# Reading a Binder Interface on Sporulation Initiation Phosphotransferase F

The target was sporulation initiation phosphotransferase F from Flavobacteriaceae, a member of a family known for relaying phosphoryl groups between signaling proteins. The binder, a small helical protein, covered one continuous patch of it. The center of that patch was the target helix running from Pro13 to Asn25. Its exposed side chains included the nonpolar Ile14, Phe15, Phe17, Ile21 and Leu22, with the positively charged Lys20 and Arg24 among them. Beside the helix lay loops carrying Asp11, Asp12, Ser93, Lys115 and Pro116. A binder here therefore met a greasy ridge with charged and polar groups around it.

Target sequence: MTINTICIIDDDPIFVFGSKILLRNNSFASDYLICQNGKEALDVITPLIESEESLPEVIFLDLNMPIMDGWEFLDEFGKLSEENNIRIYILSSSVDSRDIERAKNYGMVNGFIAKPLTDAKIKELAQEIEG

Starting binder sequence: QNYLDDPPLSEITKEELKKAFKQVKRIARESDSVSELVERVLKQAEKDGISLNTWMAALARLYIELYDSEDEDAKRIKRLASEALKEAARRAAQ

Modelled complex:
């Protein structure tokens, strides 16, 4: 497996726990970083970018979160560094064509995925990342 | 602190999770309340020697499988699974 660390940014602790089970069962990553909103995620990730420490290679980003939502996170994340290779996948329970179009304005966003993560989707993503 | 943030997932075997998941699906369908579901899961965990963490993982898997279902019985089961998991996690954190 080529993915070492992933980050899940989502305020639903049950969804996060269930998603970790599925990801681990598919050997998707060795390590998991969990953040409950965009602000917490920025607080964790910004120092890693600035120190050039081990960054998460994949971020699963929920859009609807308290404090700082997924769009606000993307706006702030885009200011940090252009040289990171982090792949961001938006996970949303409500897939709207306007949100898909909006996501295209963010070059760091690699995909828009309807919740939930499934075994099939995880395997598909693993092939895309490795391929 | 939220036990669900960093549970010891490395201790959960795929084979035990598969067994627990099949039983959790049955128990959740049969249960009328969160309290009933939690009690039956805890009793079954004692009987089988399968860890509470594995049973919590099985509840979470059920939640995920039913996440976007529009069927009303599936929505009821999803809600029961999530609330039972929250209660089990609360107990594990104590």
């Amino acid at each position: 497996m080529t993915i070492n660390t992933i980050c899940i940014i989502d305020d639903d602790p049950i969804f996060v726990f269930g998603s970790k089970i599925l990801l681990r069962n598919n050997s998707f990553a060795s390590d998991y970083l969990i953040c409950q909103n965009g602000k917490e995620a920025l607080d964790v990730i910004t120092p890693l970018i600035e120190s050039e420490e081990s960054l998460p290679e994949v971020i699963f980003l929920d859009l609807n979160m308290p404090i700082m939502d997924g769009w606000e996170f993307l706006d702030e994340f885009g200011k940090l560094s252009e040289e990171n290779n982090i792949r961001i996948y938006i996970l949303s329970s409500s897939v709207d064509s306007r949100d898909i179009e909006r996501a295209k304005n963010y070059g760091m966003v690699n995909g828009f995925i309807a919740k939930p993560l499934t075994d099939a989707k995880i395997k598909e993503l693993a092939q895309e990342i490795e391929g | 602190q939220n036990y669900l943030d960093d549970p010891p997932l490395s201790e959960i075997t795929k084979e035990e999770l598969k067994k627990a998941f099949k039983q959790v699906k049955r128990i959740a369908r049969e249960s009328d309340s969160v309290s009933e579901l939690v009690e039956r899961v805890l009793k079954q965990a004692e009987k089988d020697g399968i860890s509470l963490n594995t049973w919590m993982a099985a509840l979470a898997r059920l939640y995920i499988e039913l996440y976007d279902s529009e069927d009303e019985d599936a929505k009821r089961i999803k809600r029961l699974a999530s609330e039972a998991l929250k209660e089990a996690a609360r107990r594990a954190a104590q």

Four parts of the starting binder made the contact. Its first loop lay along Pro13, Phe17 and Arg24, and helix 1 reached Asn25. Helix 3 crossed the middle of the patch, and helix 4 touched Ile14 and Phe17. Structures and outcomes alike were computed, by scoring interfaces that a model had generated, and none was measured.

## Phe15, Leu22 and the edge at Ile14

The first candidate carried two replacements, p.Leu17Val in helix 1 and p.Ile64Gln in helix 3. Its predicted affinity was lower than that of the starting design, which was kept. Binder Ile64 had rested against target Phe15, Gly18, Leu22 and Pro116. Gln64 made only light contact in that area and lost Leu22. Leu17 had been a minor neighbor of Ile21 and Asn25, and Val17 had no lasting contact. A likely reason is that glutamine's polar end suited this nonpolar pocket poorly, though the shorter residue 17 may have contributed.

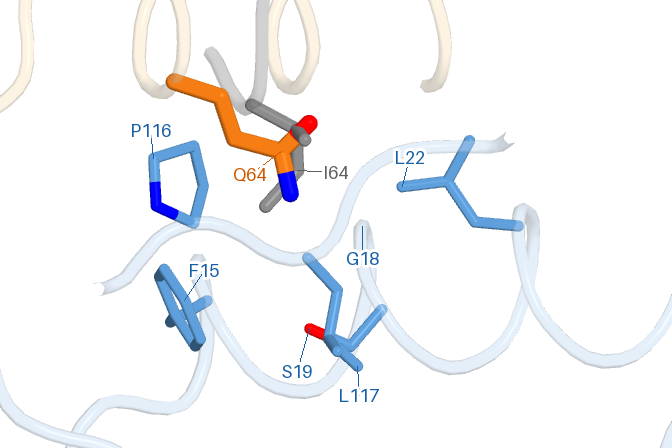
Close-up of p.Ile64Gln, with the old side chain gray, the new one orange, and target residues Phe15, Gly18, Ser19, Leu22, Pro116 and Leu117 blue. Throughout, dashed lines are the polar contacts of just the one model drawn; the discussion ignores those that don't recur across predictions.

The next candidate combined p.Ser10His in the first loop with p.Ser82Ala in helix 4. It outperformed the starting design in silico and became the best design so far. The direct contacts changed little: residue 10 still brushed target Arg24, and residue 82 still lay lightly against Ile14. Binder Tyr63 gained contact with Asp12, while Ile64 lost Leu22. Alanine has no hydroxyl to set against nonpolar Ile14, which may have helped, but the two replacements were not separated.

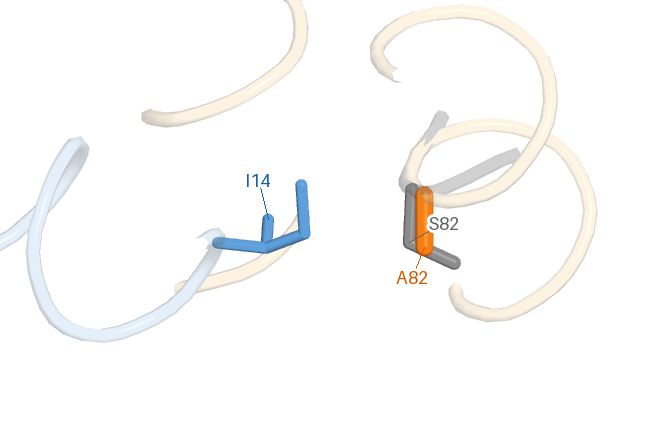
Close-up of p.Ser82Ala beside target residue Ile14.

## Helix 3 over Phe17 and Ile21

With His10 and Ala82 in place, the next candidate had a single replacement, p.Ala57Trp, in the middle of helix 3. Predicted affinity fell far below that of the best design so far, which stayed in place. Ala57 was a small side chain resting on target Ile21. The model could not settle on a position for Trp57, so no new contacts can be read. The probable problem was size, since tryptophan is far bulkier than the alanine that had fitted there.

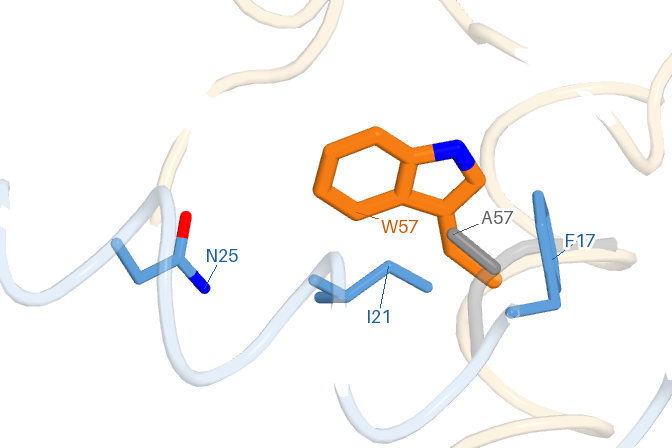
Close-up of p.Ala57Trp with target residues Phe17, Ile21 and Asn25.

One turn further along the same helix, a candidate paired p.Ala60Pro with p.Arg61Gly. It underperformed the best design so far by a wide margin in silico and was set aside. Ala60 had sat against target Phe17, whereas Arg61 had no lasting contact with the target. Neither new residue was placed reliably. Proline and glycine both tend to weaken helices, so the damage may have been to helix 3 itself rather than to one contact. The pair does not show which residue mattered more.

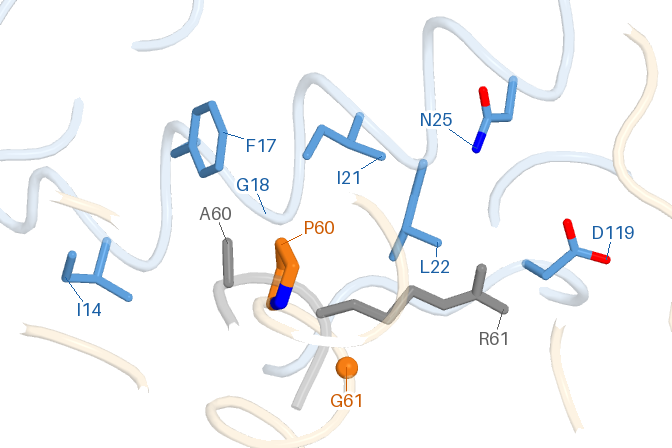
Close-up of p.Ala60Pro and p.Arg61Gly with target residues Ile14, Phe17, Gly18, Ile21, Leu22, Asn25 and Asp119.

## From Asn25 across to Lys115 and Pro116

Attention now moves to helix 1, where a candidate carried p.Lys14Tyr and p.Leu17Ile. Predicted affinity was far lower, and the best design so far was unchanged. The side chain of Lys14 had hydrogen-bonded to the backbone of target Asn25 and lain against that residue. Tyr14 lost the bond and only grazed Asn25 and Asp119. Ile17 kept the same light contacts as Leu17, with Ile21 and Asn25. In the first loop, the backbone hydrogen bond from binder Leu9 to Arg24 also disappeared. Losing the lysine's polar contact is a plausible cause, but the replacements came together.

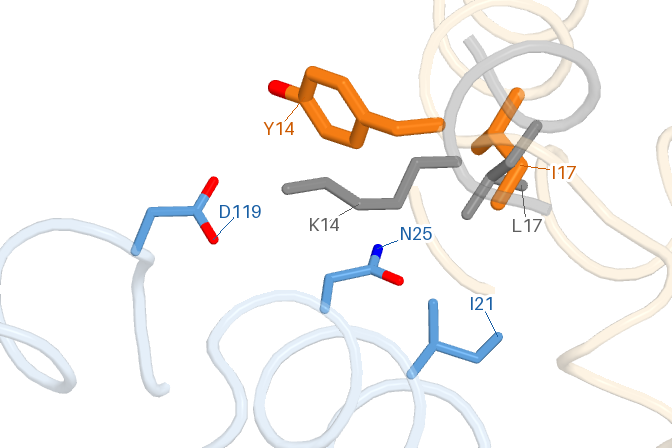
Close-up of p.Lys14Tyr and p.Leu17Ile with target residues Ile21, Asn25 and Asp119.

Another candidate joined p.Lys14Ser to p.Tyr67Ser, near the far end of helix 3. It did far worse than the best design so far in predicted affinity and was not carried forward. In that best design, Tyr67 lay against target Phe15, Lys115 and Pro116 and hydrogen-bonded to Lys115, while Lys14 held the backbone of Asn25. Both serines lacked a trustworthy position in the model. Serine is much smaller than either residue it replaced, so it probably could not span the same distances. Which loss cost more remains unknown.

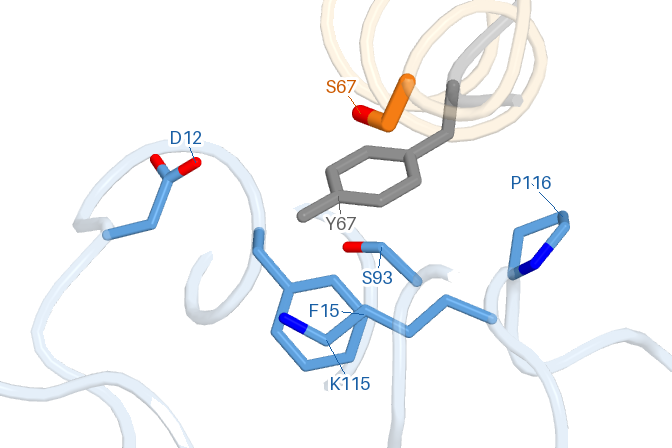
Close-up of p.Tyr67Ser with target residues Asp12, Phe15, Ser93, Lys115 and Pro116.

Position 57 came up again, this time with p.Ala57Phe alone. Predicted affinity decreased greatly, leaving the best design so far as it was. Ala57 had touched target Ile21, and the model offered no reliable location for Phe57. Phenylalanine is smaller than tryptophan but still much larger than alanine. Both results fit the idea that this part of helix 3 lay too close to the target for a large ring.

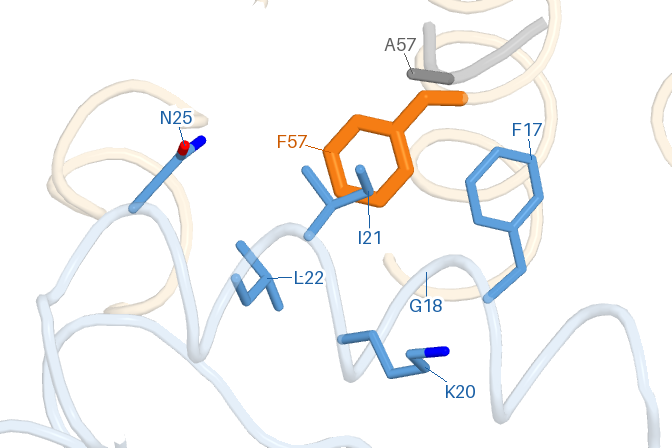
Close-up of p.Ala57Phe, laid onto the earlier design's pose, with target residues Phe17, Gly18, Lys20, Ile21, Leu22 and Asn25.

In helix 4, the next candidate had p.Ile77Leu together with p.Ala82Ser, which returned position 82 to its original serine. It underperformed the best design so far in silico and was dropped. Residue 77 had no lasting target contact before or after. Residue 82 touched Ile14 lightly in both forms, and binder Tyr63 lost its contact with Asp12. Serine's polarity beside nonpolar Ile14 may have counted against it, although these small changes do not fully explain the result.

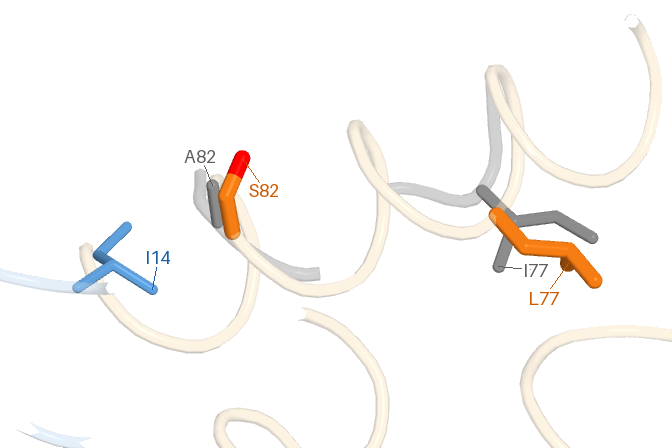
Close-up of p.Ala82Ser and p.Ile77Leu with target residue Ile14.

Two neighboring contacts on helix 3 changed in the candidate with p.Ile64Arg and p.Tyr67Phe. Its predicted affinity was far below that of the best design so far, which was retained. Ile64 had been in contact with target Phe15, Gly18 and Pro116, and Tyr67 had both touched Phe15, Lys115 and Pro116 and hydrogen-bonded to Lys115. Neither replacement was confidently positioned. Arginine brought a positive charge to a largely nonpolar site, a likely handicap. Phenylalanine lacks tyrosine's hydroxyl, but its share of the loss cannot be isolated.

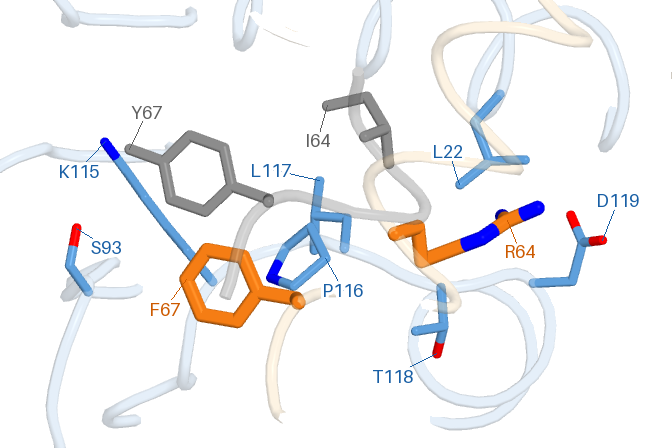
Close-up of p.Ile64Arg and p.Tyr67Phe with target residues Leu22, Ser93, Lys115, Pro116, Leu117, Thr118 and Asp119.

A candidate with p.Tyr67Ile alone examined that position more directly. Predicted affinity was again far lower, and the best design so far remained. Ile67 still contacted target Phe15, Lys115 and Pro116, but the hydrogen bond to Lys115 was gone. Contacts farther away shifted too: Lys14 lost its bond to the backbone of Asn25 and came near the like-charged Lys123, and Leu9 lost its backbone bond to Arg24. Nonpolar contact at position 67 was apparently not enough without tyrosine's polar hydroxyl.

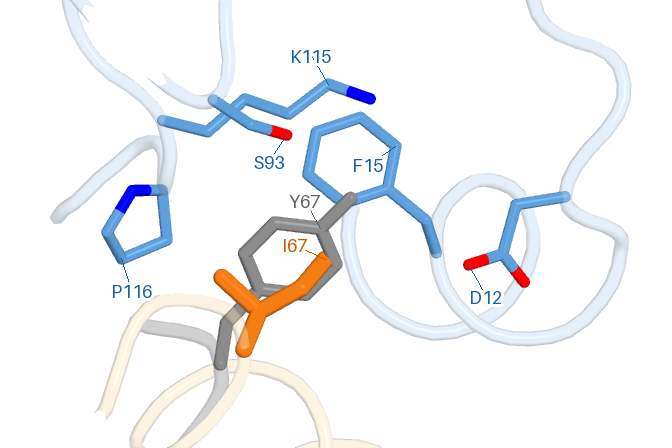
Close-up of p.Tyr67Ile with target residues Asp12, Phe15, Ser93, Lys115 and Pro116.

## Leu22, Ile14 and the first binder loop

Position 61 was next, in a candidate with the single replacement p.Arg61His. Predicted affinity was lower, so the best design so far did not change. Arg61 had made no lasting contact with the target, and His61 gained only a light touch on Leu22. A polar ring may be a poor partner for leucine, but the contacts alone give no clear account of the drop.

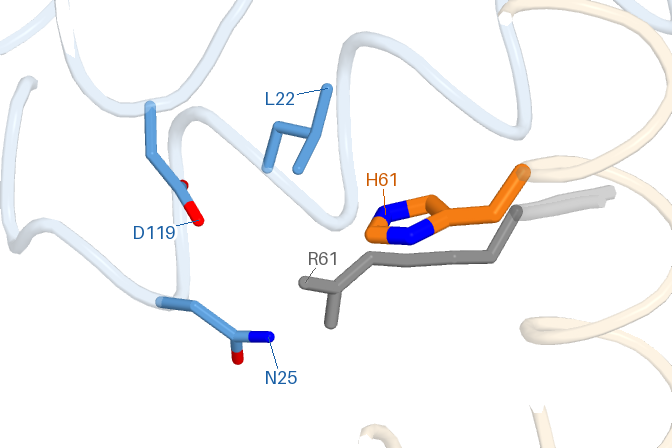
Close-up of p.Arg61His with target residues Leu22, Asn25 and Asp119.

The following candidate placed p.Ile64Asn in helix 3 and p.Ala82Leu in helix 4. It ranked far below the best design so far in predicted affinity and went no further. Ile64 had rested on target Phe15, Gly18 and Pro116, while Ala82 had lightly touched Ile14. The model left both new side chains without a dependable position. Asparagine is shorter and more polar than isoleucine, which probably suited the nonpolar pocket badly. The larger leucine at position 82 could also have contributed.

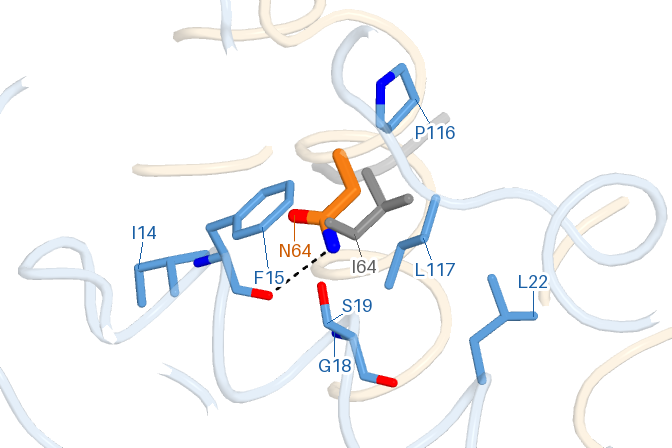
Close-up of p.Ile64Asn with target residues Ile14, Phe15, Gly18, Ser19, Leu22, Pro116 and Leu117.

In the first loop, p.Leu9Glu was combined with p.Tyr67His in helix 3. Predicted affinity decreased by a large amount, and the candidate was rejected. Leu9 had lain along target Lys20, Ile21 and Arg24, with its backbone hydrogen-bonded to Arg24. Tyr67 had covered Phe15, Lys115 and Pro116 and bonded to Lys115. Neither Glu9 nor His67 had a reliable placement. Glutamate's negative charge might have been expected to suit Lys20 and Arg24, yet no such pairing could be read. The cause cannot be assigned to either position.

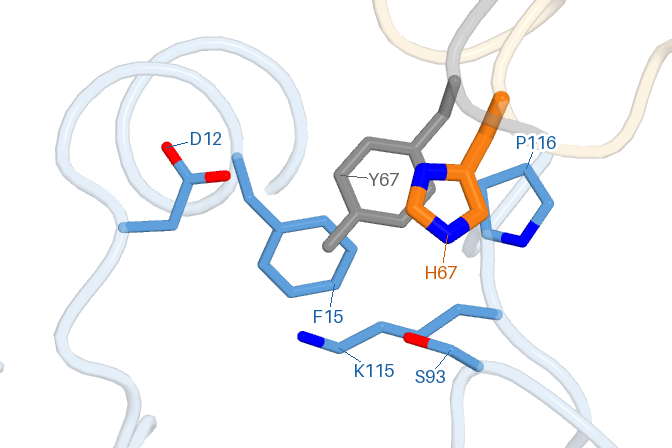
Close-up of p.Tyr67His with target residues Asp12, Phe15, Ser93, Lys115 and Pro116.

Position 9 changed again in a candidate with p.Leu9Gln and p.Met56Trp. In silico it fell far short of the best design so far, which was kept. Leu9 had the same contacts with Lys20, Ile21 and Arg24 as before, and Met56 had only skimmed Phe17. Both replacements were left unresolved by the model. Polar glutamine was probably a weaker match for Ile21 than leucine, but the much larger Trp56 may have been equally disruptive.

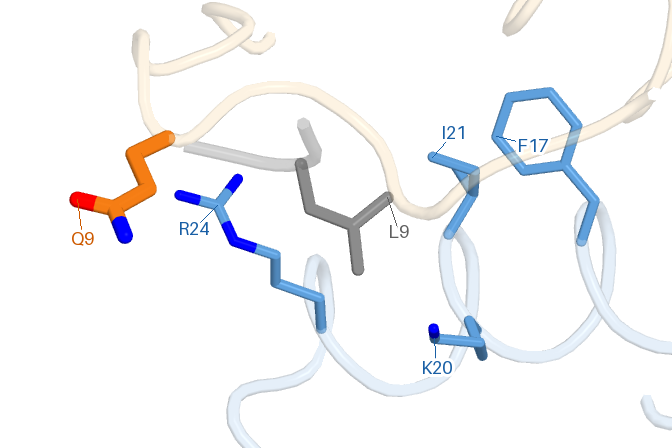
Close-up of p.Leu9Gln, laid onto the earlier design's pose, with target residues Phe17, Lys20, Ile21 and Arg24.

A single replacement, p.Arg61Val, defined the next candidate. Predicted affinity was higher, making this the best design so far. Where Arg61 had lacked lasting contact, Val61 settled against target Ile21 and Leu22. Nearby, Ile64 regained Leu22 and Ile12 touched Ile21, although Leu9 lost its side-chain contact with Arg24. The simplest reading is that a compact nonpolar side chain matched the nonpolar surface here.

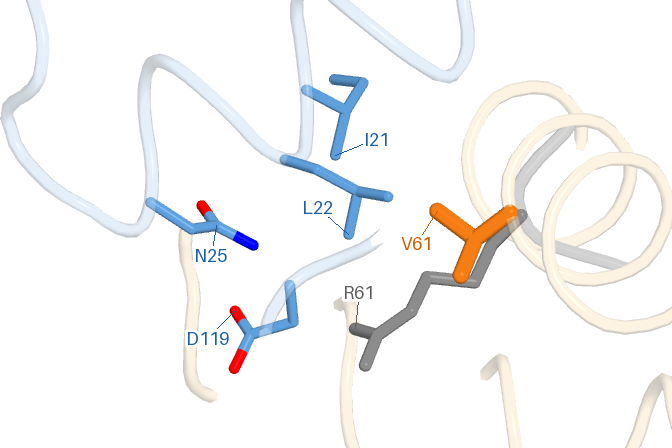
Close-up of p.Arg61Val with target residues Ile21, Leu22, Asn25 and Asp119.

Building on Val61, another candidate carried p.Asp6Glu and p.Leu9Ile, both in the first loop. It outperformed the previous best in silico and took its place. Asp6 had no lasting contact, but Glu6 touched target Phe17 and Lys20 and formed a salt bridge with Lys20. Ile9 contacted Phe17, Lys20, Ile21 and Arg24 and kept the backbone hydrogen bond to Arg24. Asn2 also gained Pro13 and Leu4 gained Ile14, while Ile12 and Val61 lost Ile21. The pairing of opposite charges at Glu6 probably helped, but the gain belongs to the two replacements jointly.

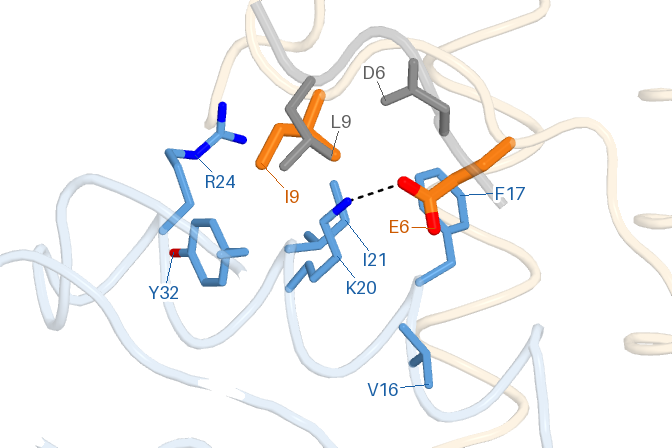
Close-up of p.Leu9Ile and p.Asp6Glu with target residues Val16, Phe17, Lys20, Ile21, Arg24 and Tyr32.

## Phe15 with Pro116, and the Asn25 end

The next candidate had p.Ile64Leu in helix 3 and p.Ala92Lys near the end of helix 4. Predicted affinity was about the same, so the best design so far was not replaced. Leu64 kept all of Ile64's contacts, with target Phe15, Gly18, Leu22 and Pro116. Residue 92 had no lasting contact in either form, and binder Leu85 lost its contact with Phe17. Leucine and isoleucine are similar in size and both nonpolar, which fits the nearly unchanged outcome.

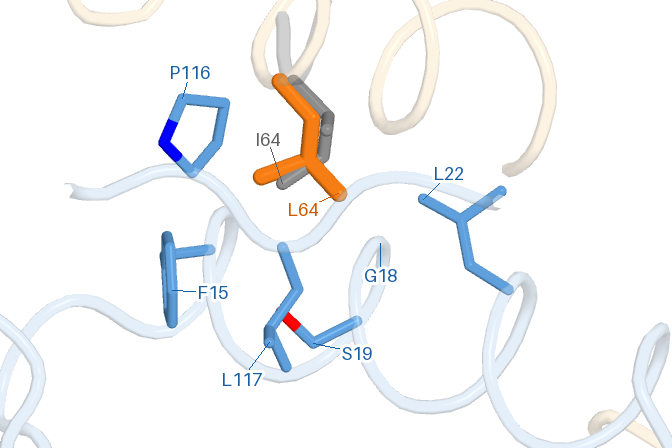
Close-up of p.Ile64Leu with target residues Phe15, Gly18, Ser19, Leu22, Pro116 and Leu117.

Finally, p.Lys14Pro in helix 1 was paired with p.Tyr67Trp in helix 3. This candidate had far lower predicted affinity and did not displace the best design so far. Pro14 only skimmed target Asn25 and lost Lys14's hydrogen bond to its backbone. Trp67 still touched Phe15, Lys115 and Pro116 but no longer hydrogen-bonded to Lys115. In the first loop, Asn2 lost Pro13, Leu4 lost Ile14 and Glu6 lost Phe17. The loss of two polar contacts is a reasonable explanation, though their separate effects are unknown.

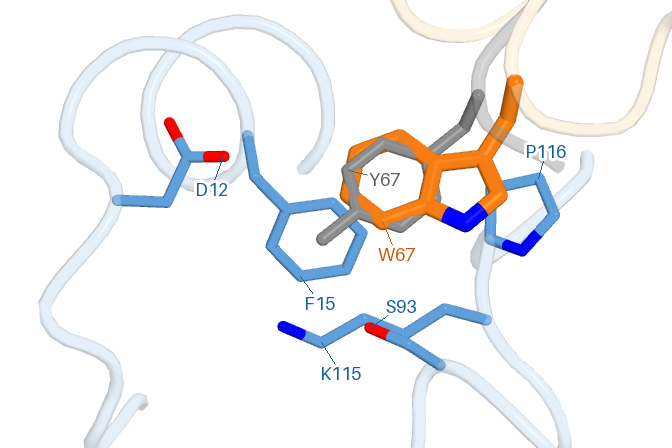
Close-up of p.Tyr67Trp with target residues Asp12, Phe15, Ser93, Lys115 and Pro116.

## The finished complex

The overall best was the candidate that added Glu6 and Ile9 to a binder already carrying His10, Val61 and Ala82. Its predicted affinity was far higher than that of the starting design, and the model placed its interface with confidence. Whether it binds in reality is unknown.

Final binder sequence: QNYLDEPPIHEITKEELKKAFKQVKRIARESDSVSELVERVLKQAEKDGISLNTWMAALAVLYIELYDSEDEDAKRIKRLAAEALKEAARRAAQ

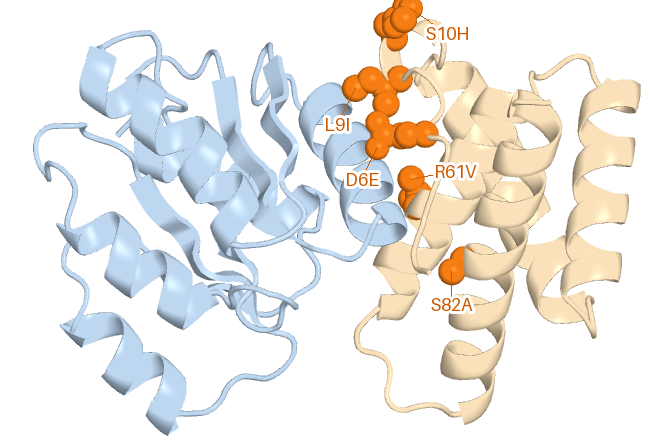
The whole final complex, with the target pale blue, the binder pale orange, and the side chains that differ from the starting design shown as orange spheres.

## What this target wants from a binder

The predictions favored a closely fitted nonpolar center with a few well-placed polar contacts around it. In helix 3, position 64 called for a medium-sized nonpolar side chain against Phe15, Gly18, Leu22 and Pro116. Isoleucine and leucine served about equally well, while glutamine, asparagine and arginine appeared only in candidates that did worse. Position 57 favored small alanine, since both large aromatic residues tried alone were strongly disfavored. Position 61 favored valine, which could meet Leu22, over arginine or histidine. Alanine was also the safer choice at position 60 against Phe17, because proline there came with a large predicted loss, though glycine was introduced beside it.

Tyrosine stood out at position 67. It combined contact with Phe15 and Pro116 with a hydrogen bond to Lys115, and isoleucine alone could not replace it. Serine, phenylalanine, histidine and tryptophan also accompanied large losses, always alongside another replacement. Lysine at position 14 is worth keeping for its bond to the backbone of Asn25, but that advice is less certain because every alternative there was tested in combination.

In the first loop, the predictions favored a nonpolar residue at position 9, with isoleucine in the best design, and glutamate at position 6 to meet positively charged Lys20. In helix 4, small alanine at position 82 appeared to suit Ile14 better than serine or leucine. These last three preferences also rest on paired replacements. Overall, the things to avoid were bulky rings where helix 3 ran close to the target, polar or charged groups in the pocket at position 64, and changes that gave up the polar contacts to Lys115 or Asn25.